The starting design is a 117-residue nanobody modelled against a LysR-family helix-turn-helix regulatory protein from Negativicutes, possibly a single domain of it. All structures and outcomes here come from computation, and none has been measured.

Target sequence: MLRRIKYFQAVVRCHSFTEAAAECFVSQSAISQQVRSLEKELGVSLLSRENRHFSLTPAGEYFYTQSLSLTQGLENICKETSKMGLSHA

Starting nanobody: QVQLVESGGGLVQAGGSLRLSCAASGIEHFLLFMAWYRQDPGKQRALVARINYEGTAKYDDSVKGRFTISRDNAKNTVHLQMNSLKPEDTAVYYCNAYEPVEGRDYWGQGTQVTVSS

This is the structural model for those sequences.
Amino acid sequence: MLRRIKYFQAVVRCHSFTEAAAECFVSQSAISQQVRSLEKELGVSLLSRENRHFSLTPAGEYFYTQSLSLTQGLENICKETSKMGLSHA
Amino acid sequence: QVQLVESGGGLVQAGGSLRLSCAASGIEHFLLFMAWYRQDPGKQRALVARINYEGTAKYDDSVKGRFTISRDNAKNTVHLQMNSLKPEDTAVYYCNAYEPVEGRDYWGQGTQVTVSS
Repeated sequence: MLRRIKYFQAVVRCHSFTEAAAECFVSQSAISQQVRSLEKELGVSLLSRENRHFSLTPAGEYFYTQSLSLTQGLENICKETSKMGLSHA
Repeated sequence: QVQLVESGGGLVQAGGSLRLSCAASGIEHFLLFMAWYRQDPGKQRALVARINYEGTAKYDDSVKGRFTISRDNAKNTVHLQMNSLKPEDTAVYYCNAYEPVEGRDYWGQGTQVTVSS
């Protein structure tokens, strides 16, 4: 779940599947499949894909804007926890 | 109606500073990118700085270290702090914003920045 959420956020941030794939060090097809897998699990489309570009659906807008602080908070907790290992070394 | 209104331009001596501000009103969704462009007489608008919704900024090489872009997502405002200004920074500066739900670009009317020797 968390990895797919971060892939979706990267696609929105870059406004490009290709650039998001490069940022995340995966293929364009892999990031596209992971975003589709997230949409399937949520039961709703987050992106509207037409031709060579996409837009955000209302659900995509909600999910992107509401999930950013949550994923950033979790990443910060992981980083601070890892620092405790270095401090006790 | 979406409107972008710039402020903070003016005349300043070389080495001086200015802070540009842009307020977006009438936004029904969110602005993925906000940016500052500038236009020299007879040239096309060129990107100066861009900041995404998450706060990550990109700068043209000619302004790195001197200009800082920032945004406030709650207020839909973007700022450009311009330090160590040079005569070549003289231009009309335009605020730009991109809304990704309907795929729309918005532009302000521009604000003149003049840097004298």

With each chain numbered sequentially, the nanobody sits as follows. In CDR1, His29 and Phe30 meet the target around Glu61, while Leu32 and Phe33 lie by its His15. In CDR2, Tyr53 and Glu54 rest on the target helix bearing Tyr64 and Leu68, with Glu54 also reaching its Arg13. In CDR3, Tyr98, Pro100 and Val101 meet the target's His15, Leu56 and Glu61, respectively.

Each variant is compared with the reference, the best design so far. Edits are always in the nanobody, and are carried forward only when their variant becomes the reference.

## Position 28

What is the verdict on glutamate 28 to arginine, where the glutamate only grazes the target's Glu61? It is predicted to be beneficial, and this variant becomes the reference. Arg28 also just grazes Glu61, so contacts do not explain the gain, though replacing a negative charge near that acid may relieve repulsion.

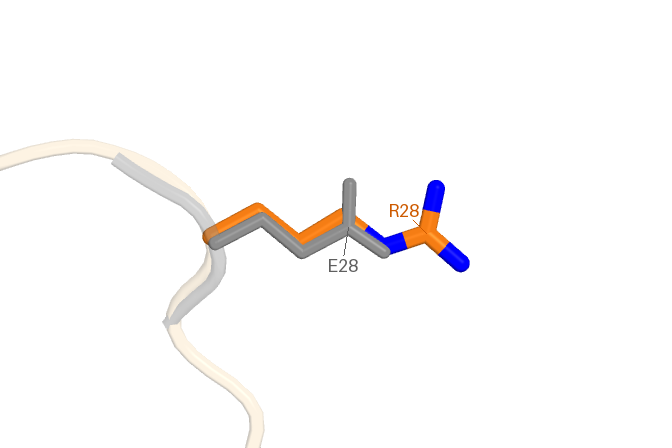
Glutamate 28 to arginine, with the old side chain gray and the new one orange; target residues, blue in the close-ups, are too distant to appear here. The close-ups each come from a single predicted structure, whose polar contacts are dashed; a bond that most other predictions lack is treated as absent in the text.

## Position 101

Val101 rests against the target's Glu61. Does valine 101 to leucine do anything to binding? Yes, predicted binding weakens sharply. The variant cannot be placed reliably on the target, perhaps because the longer side chain fits poorly where the compact valine sat.

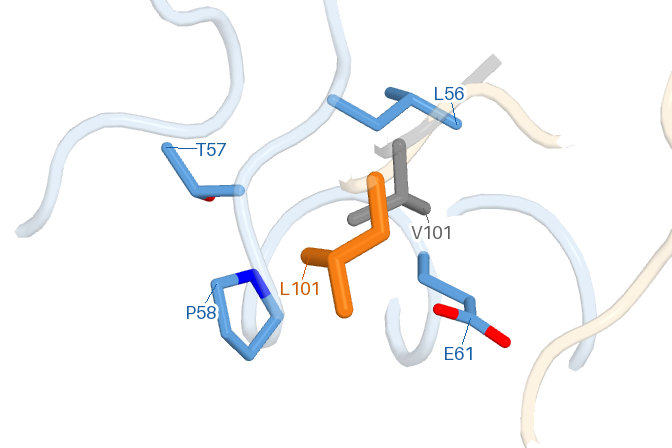
Valine 101 to leucine, with the target's Leu56, Thr57, Pro58 and Glu61.

## Position 29

His29 touches and hydrogen-bonds to the target's Glu61. What happens with histidine 29 to tyrosine? Predicted binding deteriorates greatly. Tyr29 touches the target's Pro58 and Glu61, and Val101 gains contact with its Leu56, but the hydrogen bond is gone. So is one that Phe30's backbone makes to Glu61 in the reference, suggesting that the larger ring disturbs the loop's polar grip.

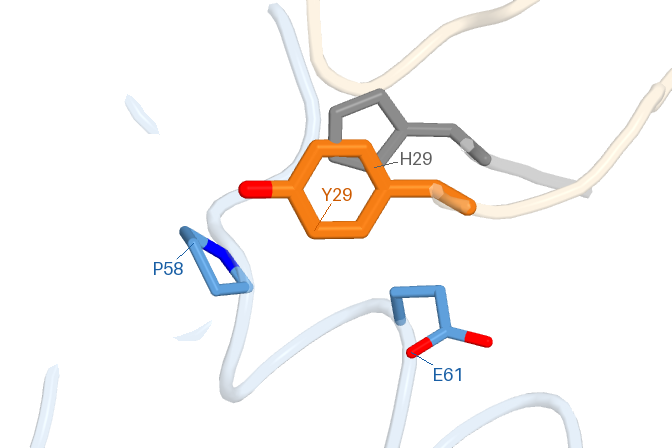
Histidine 29 to tyrosine, with the target's Pro58 and Glu61.

## Position 98

Tyr98 lies against the target's His15 and hydrogen-bonds to it. How does tyrosine 98 to asparagine fare? It is computed to be highly detrimental, and no dependable binding arrangement emerges. Asparagine can form hydrogen bonds, but probably lacks the reach and flat surface to cover the histidine.

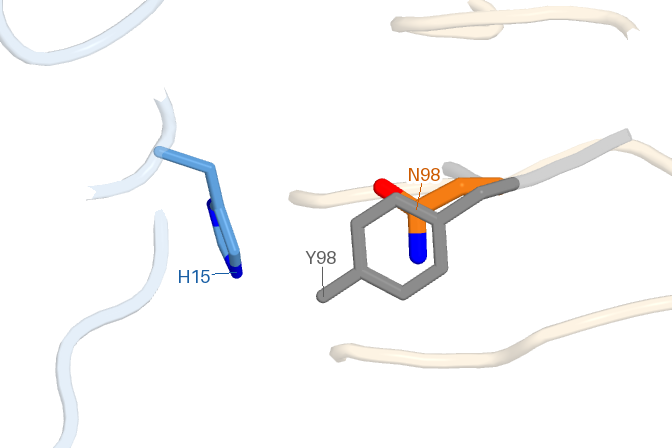
Tyrosine 98 to asparagine, with the target's His15.

## Positions 28, 52 and 98

This variant combines arginine 28 to lysine, asparagine 52 to aspartate and tyrosine 98 to tryptophan. The old residues respectively graze the target's Glu61, graze its Arg13, and touch and hydrogen-bond to its His15. Does the combination affect binding? Yes, predicted binding strengthens, and all three edits enter the reference.

Lys28 remains peripheral, Asp52 settles against Arg13, and Trp98 lies on His15 without the hydrogen bond, while Leu32 loses touch with His15. An acid beside arginine and a broad ring against histidine are both plausible gains, but neither can be credited separately.

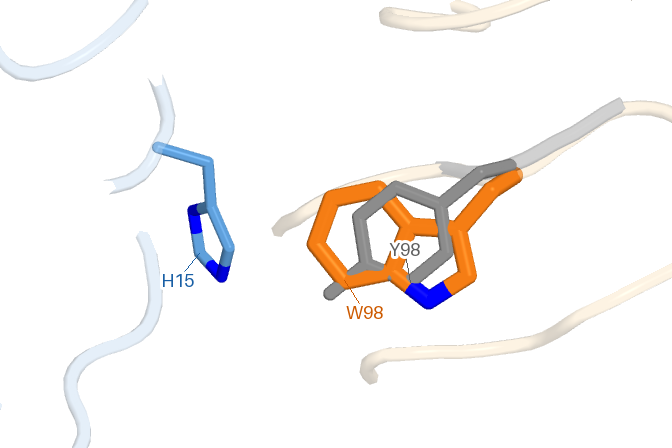
Tyrosine 98 to tryptophan, with the target's His15.

## Position 33

Phe33 also leans on the target's His15. What happens with phenylalanine 33 to tryptophan? Binding is expected to deteriorate. Trp33 keeps the same partner, so contacts leave the loss unexplained, although a second tryptophan around His15 may be crowded.

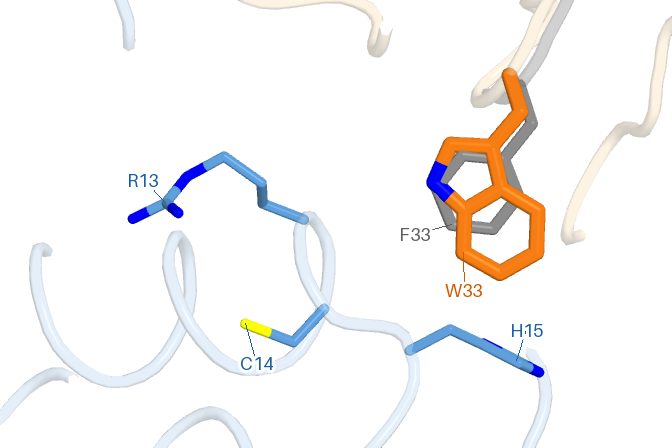
Phenylalanine 33 to tryptophan, with the target's Arg13, Cys14 and His15.

## Position 32

Leu32 makes a hydrophobic contact with the target's Val12. What is the verdict on leucine 32 to tryptophan? The prediction is strongly unfavorable, with no trustworthy placement of the nanobody. The rigid double ring probably cannot fit a space that suits leucine.

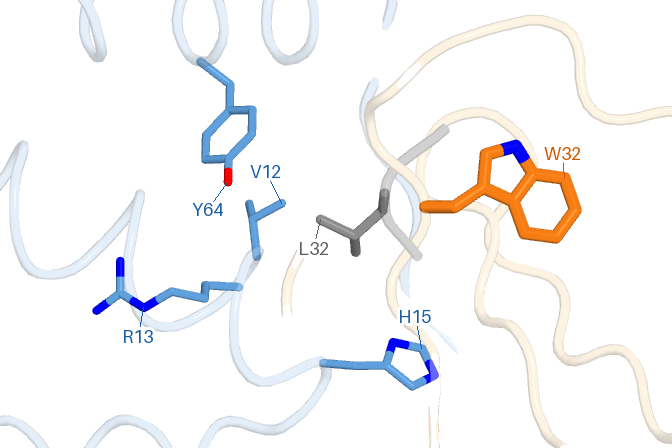
Leucine 32 to tryptophan, with the target's Val12, Arg13, His15 and Tyr64.

## Position 30

Phe30 nestles among the target's Leu56, Glu61, Tyr64 and Thr65, and its backbone hydrogen-bonds to Glu61. Does phenylalanine 30 to proline matter? Yes, modelled binding becomes far weaker, and its geometry is uncertain. Proline removes the aromatic ring, lacks a backbone hydrogen to donate and restricts the loop, any of which could contribute.

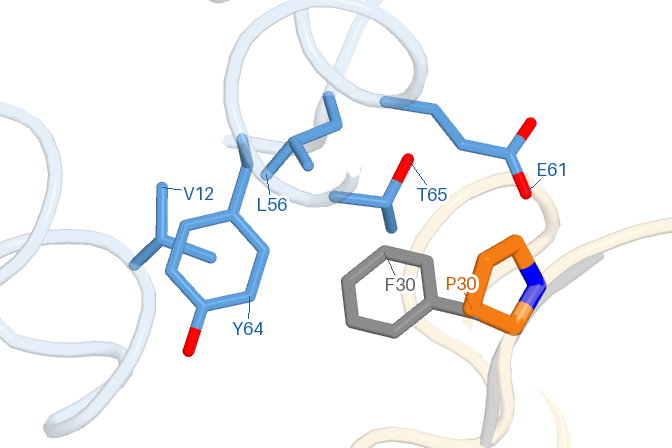
Phenylalanine 30 to proline, laid onto the reference pose, with the target's Val12, Leu56, Glu61, Tyr64 and Thr65.

## Position 101 again

What happens when valine 101 to phenylalanine replaces the small side chain touching the target's Glu61? Predicted binding falls steeply. Phe101 meets the target's Thr57 and Pro58 instead of Glu61. Together with the leucine result, this suggests little room for anything larger than valine.

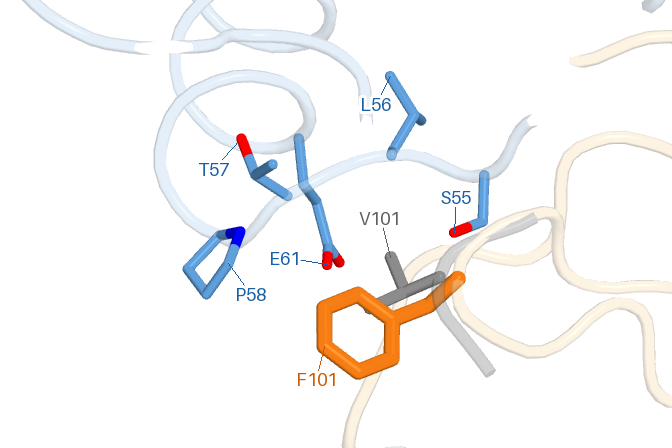
Valine 101 to phenylalanine, with the target's Ser55, Leu56, Thr57, Pro58 and Glu61.

## Position 100

Pro100 rests on the target's Leu56, and their backbones share a hydrogen bond. How does proline 100 to valine fare? It is predicted to be very detrimental. Val100 touches the target's His15 and Leu56, but the backbone bond disappears. Proline's ring may hold CDR3 in a shape suited to this target strand.

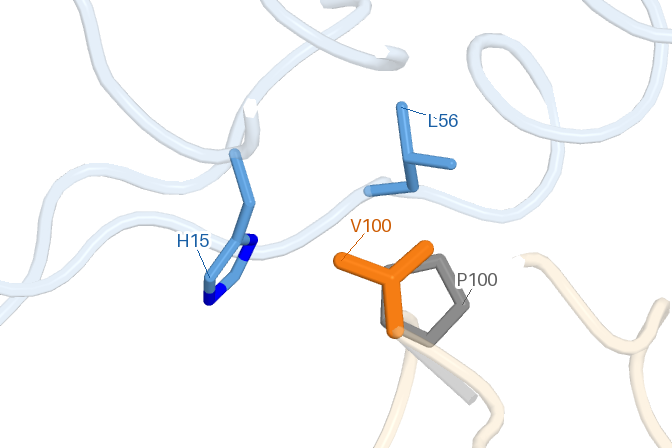
Proline 100 to valine, with the target's His15 and Leu56.

## Positions 30, 33 and 52

Here phenylalanine 30 to glycine joins phenylalanine 33 to serine and aspartate 52 to asparagine. The old residues meet the target's Leu56, Glu61, Tyr64 and Thr65 patch, its His15 and its Arg13, respectively. Do these edits change binding? Yes, they weaken it greatly in the prediction, which finds no convincing complex. Stripping two aromatic rings and a charge probably removes too much, though the blame cannot be apportioned.

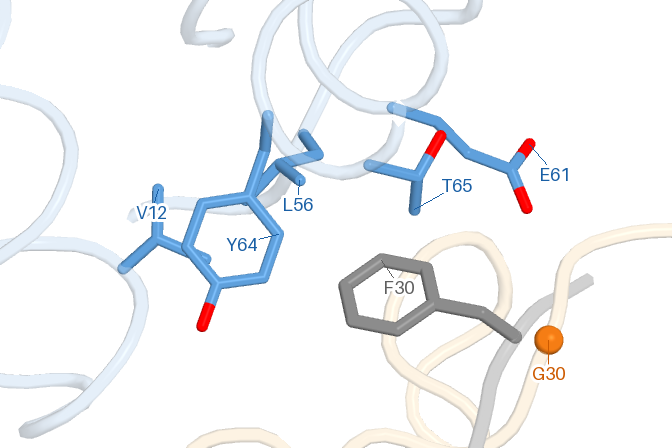
Phenylalanine 30 to glycine, laid onto the reference pose, with the target's Val12, Leu56, Glu61, Tyr64 and Thr65.

## Positions 29, 33 and 98

His29 hydrogen-bonds to the target's Glu61, while Phe33 and Trp98 flank its His15. What happens with histidine 29 to tyrosine, phenylalanine 33 to histidine and tryptophan 98 to histidine together? Computed binding deteriorates badly, and the nanobody's position is unresolved. Smaller, more polar rings may cover His15 poorly, but Tyr29 was already costly alone, so the new histidines cannot be judged.

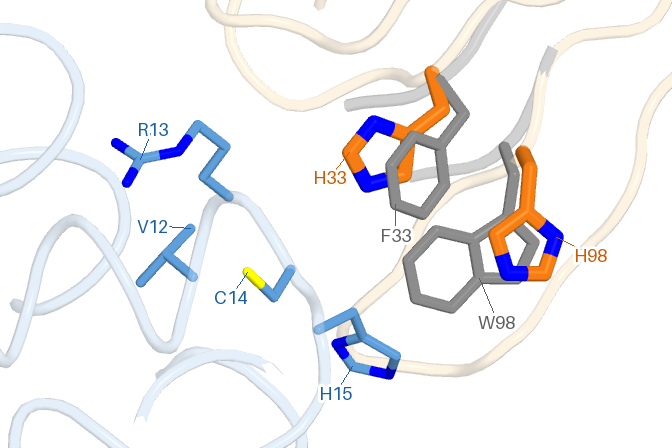
Phenylalanine 33 to histidine and tryptophan 98 to histidine, laid onto the reference pose, with the target's Val12, Arg13, Cys14 and His15.

## Position 98 again

What is the verdict on tryptophan 98 to asparagine, replacing a ring that lies on the target's His15? It is predicted to be severely detrimental, leaving no reliable placement. Asparagine has now fallen short of both tyrosine and tryptophan, which points to a need for broad aromatic surface.

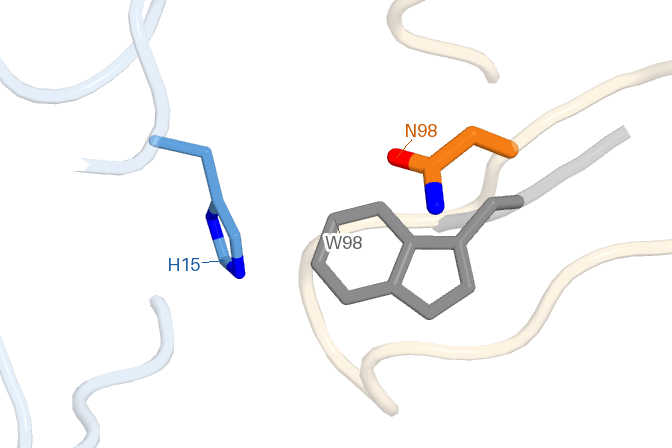
Tryptophan 98 to asparagine, with the target's His15.

## Position 100 again

Does proline 100 to isoleucine affect binding, given the proline's contact and backbone bond with the target's Leu56? Yes, predicted binding weakens. Ile100 keeps that bond and touches the target's His15, Phe54, Ser55 and Leu56. The retained bond may explain why it costs less than valine, but wider contact seemingly cannot replace proline's rigidity.

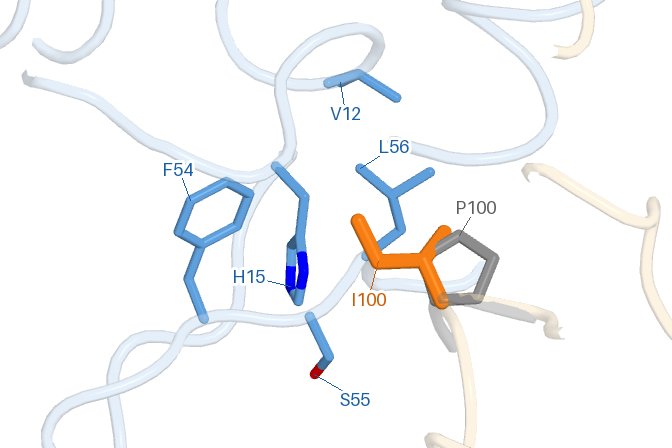
Proline 100 to isoleucine, with the target's Val12, His15, Phe54, Ser55 and Leu56.

## Position 54

Glu54 forms a salt bridge with the target's Arg13, hydrogen-bonds to its Tyr64 and touches its Leu68. What happens with glutamate 54 to methionine? Modelled binding drops drastically, with no well-defined complex. Methionine has similar reach but no carboxylate, so the lost polar links are the likely cause.

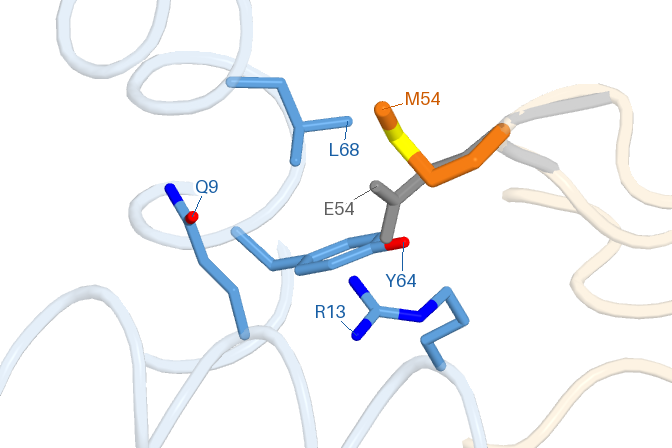
Glutamate 54 to methionine, laid onto the reference pose, with the target's Gln9, Arg13, Tyr64 and Leu68.

## Position 53

Tyr53 spreads across the target's Tyr64, Thr65 and Leu68. How does tyrosine 53 to leucine fare? It is expected to be highly detrimental, and the variant finds no convincing seat. Leucine is hydrophobic, but probably too short and not flat enough to cover this helix face.

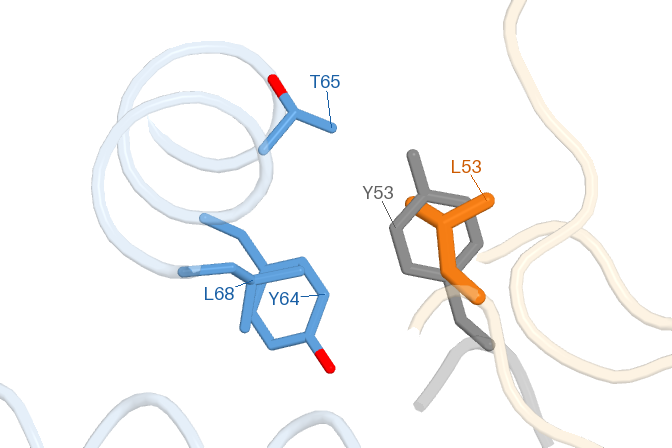
Tyrosine 53 to leucine, with the target's Tyr64, Thr65 and Leu68.

## Positions 28, 52 and 101

Lys28 grazes the target's Glu61, Asp52 meets its Arg13, and Val101 rests against Glu61. Do lysine 28 to arginine, aspartate 52 to asparagine and valine 101 to alanine together alter binding? Yes, predicted binding is much weaker, and the arrangement is uncertain. Arg28 and Asn52 both served in an earlier reference, so suspicion falls on alanine being too small, but that edit is not isolated.

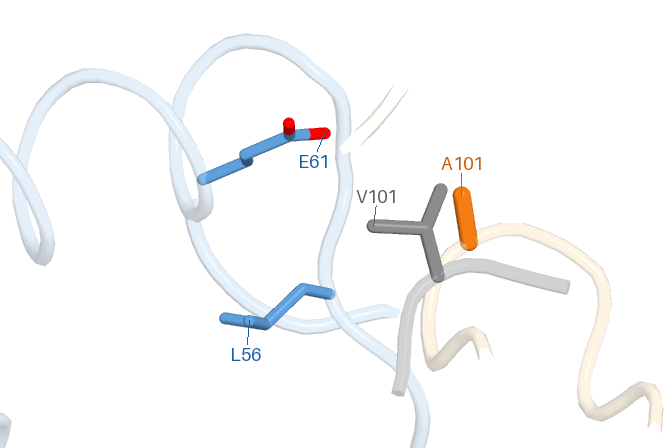
Valine 101 to alanine, with the target's Leu56 and Glu61.

## Position 102

Glu102, in CDR3, has no lasting contact with the target. What happens with glutamate 102 to arginine? Predicted binding deteriorates greatly. Arg102 makes no lasting contact either, so the interface offers no explanation; an effect on loop shape or long-range electrostatics is possible.

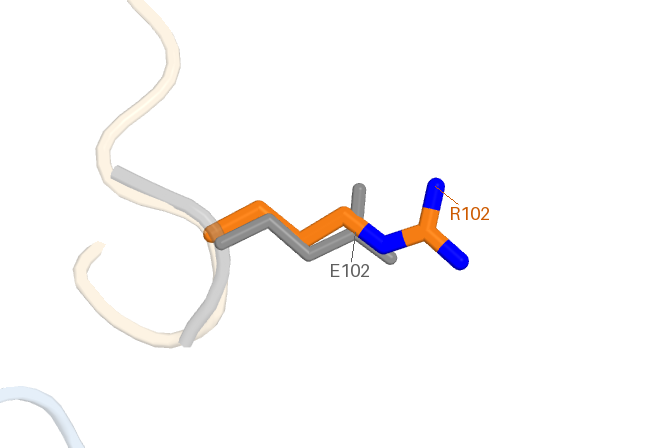
Glutamate 102 to arginine, with no target residue near enough to be drawn.

## Position 32 again

What is the verdict on leucine 32 to methionine, where the leucine touches the target's Val12? It is computed to be strongly detrimental. Met32 meets the target's Arg13 and Tyr64 instead, Phe33 loses its contact with His15, and Val101 gains one with Leu56. Considering tryptophan too, leucine's particular shape seems to matter more than hydrophobicity alone.

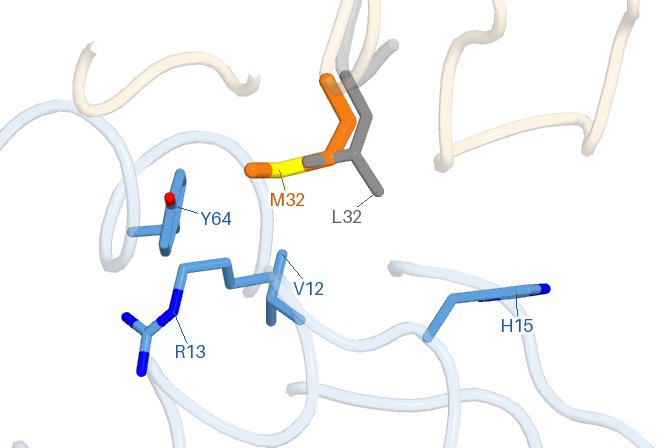
Leucine 32 to methionine, with the target's Val12, Arg13, His15 and Tyr64.

## What this target wants

The best design is the reference carrying Lys28, Asp52 and Trp98. It is predicted to bind far better than the start, with moderate confidence in its modelled interface.

Final nanobody: QVQLVESGGGLVQAGGSLRLSCAASGIKHFLLFMAWYRQDPGKQRALVARIDYEGTAKYDDSVKGRFTISRDNAKNTVHLQMNSLKPEDTAVYYCNAWEPVEGRDYWGQGTQVTVSS

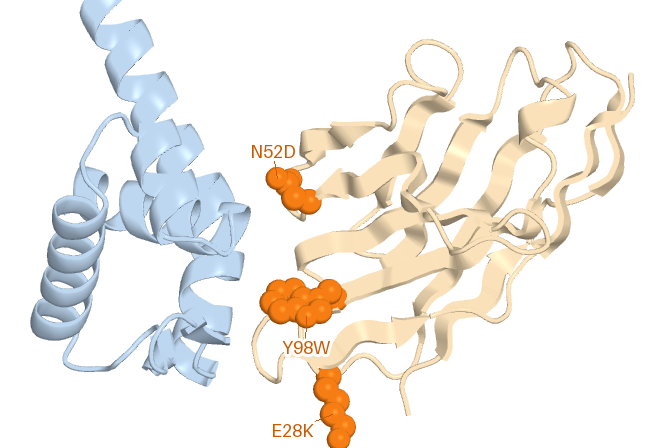
The whole final complex, with the target pale blue, the nanobody pale orange and side chains that differ from the start as orange spheres.

The predictions favor aromatic coverage: Phe30 over the target's Leu56, Glu61, Tyr64 and Thr65, Tyr53 along its Tyr64 to Leu68 helix face, and Phe33 with a large ring at position 98 around its His15. They also favor matched polar partners: His29 hydrogen-bonding to the target's Glu61, and Glu54 linking its Arg13 and Tyr64. A positive side chain at position 28 is preferred to glutamate, while Asp52 and Trp98 are supported only as part of a combination.

Elsewhere, the predictions favor close-fitting nonpolar shapes: Leu32 on the target's Val12, Pro100 on its Leu56 and Val101 by its Glu61. They argue against enlarging positions 29, 32, 33 or 101, trading the aromatic rings for small side chains, removing Glu54's charge or replacing Pro100. Even Glu102, with no steady contact, appears better left alone than turned into arginine.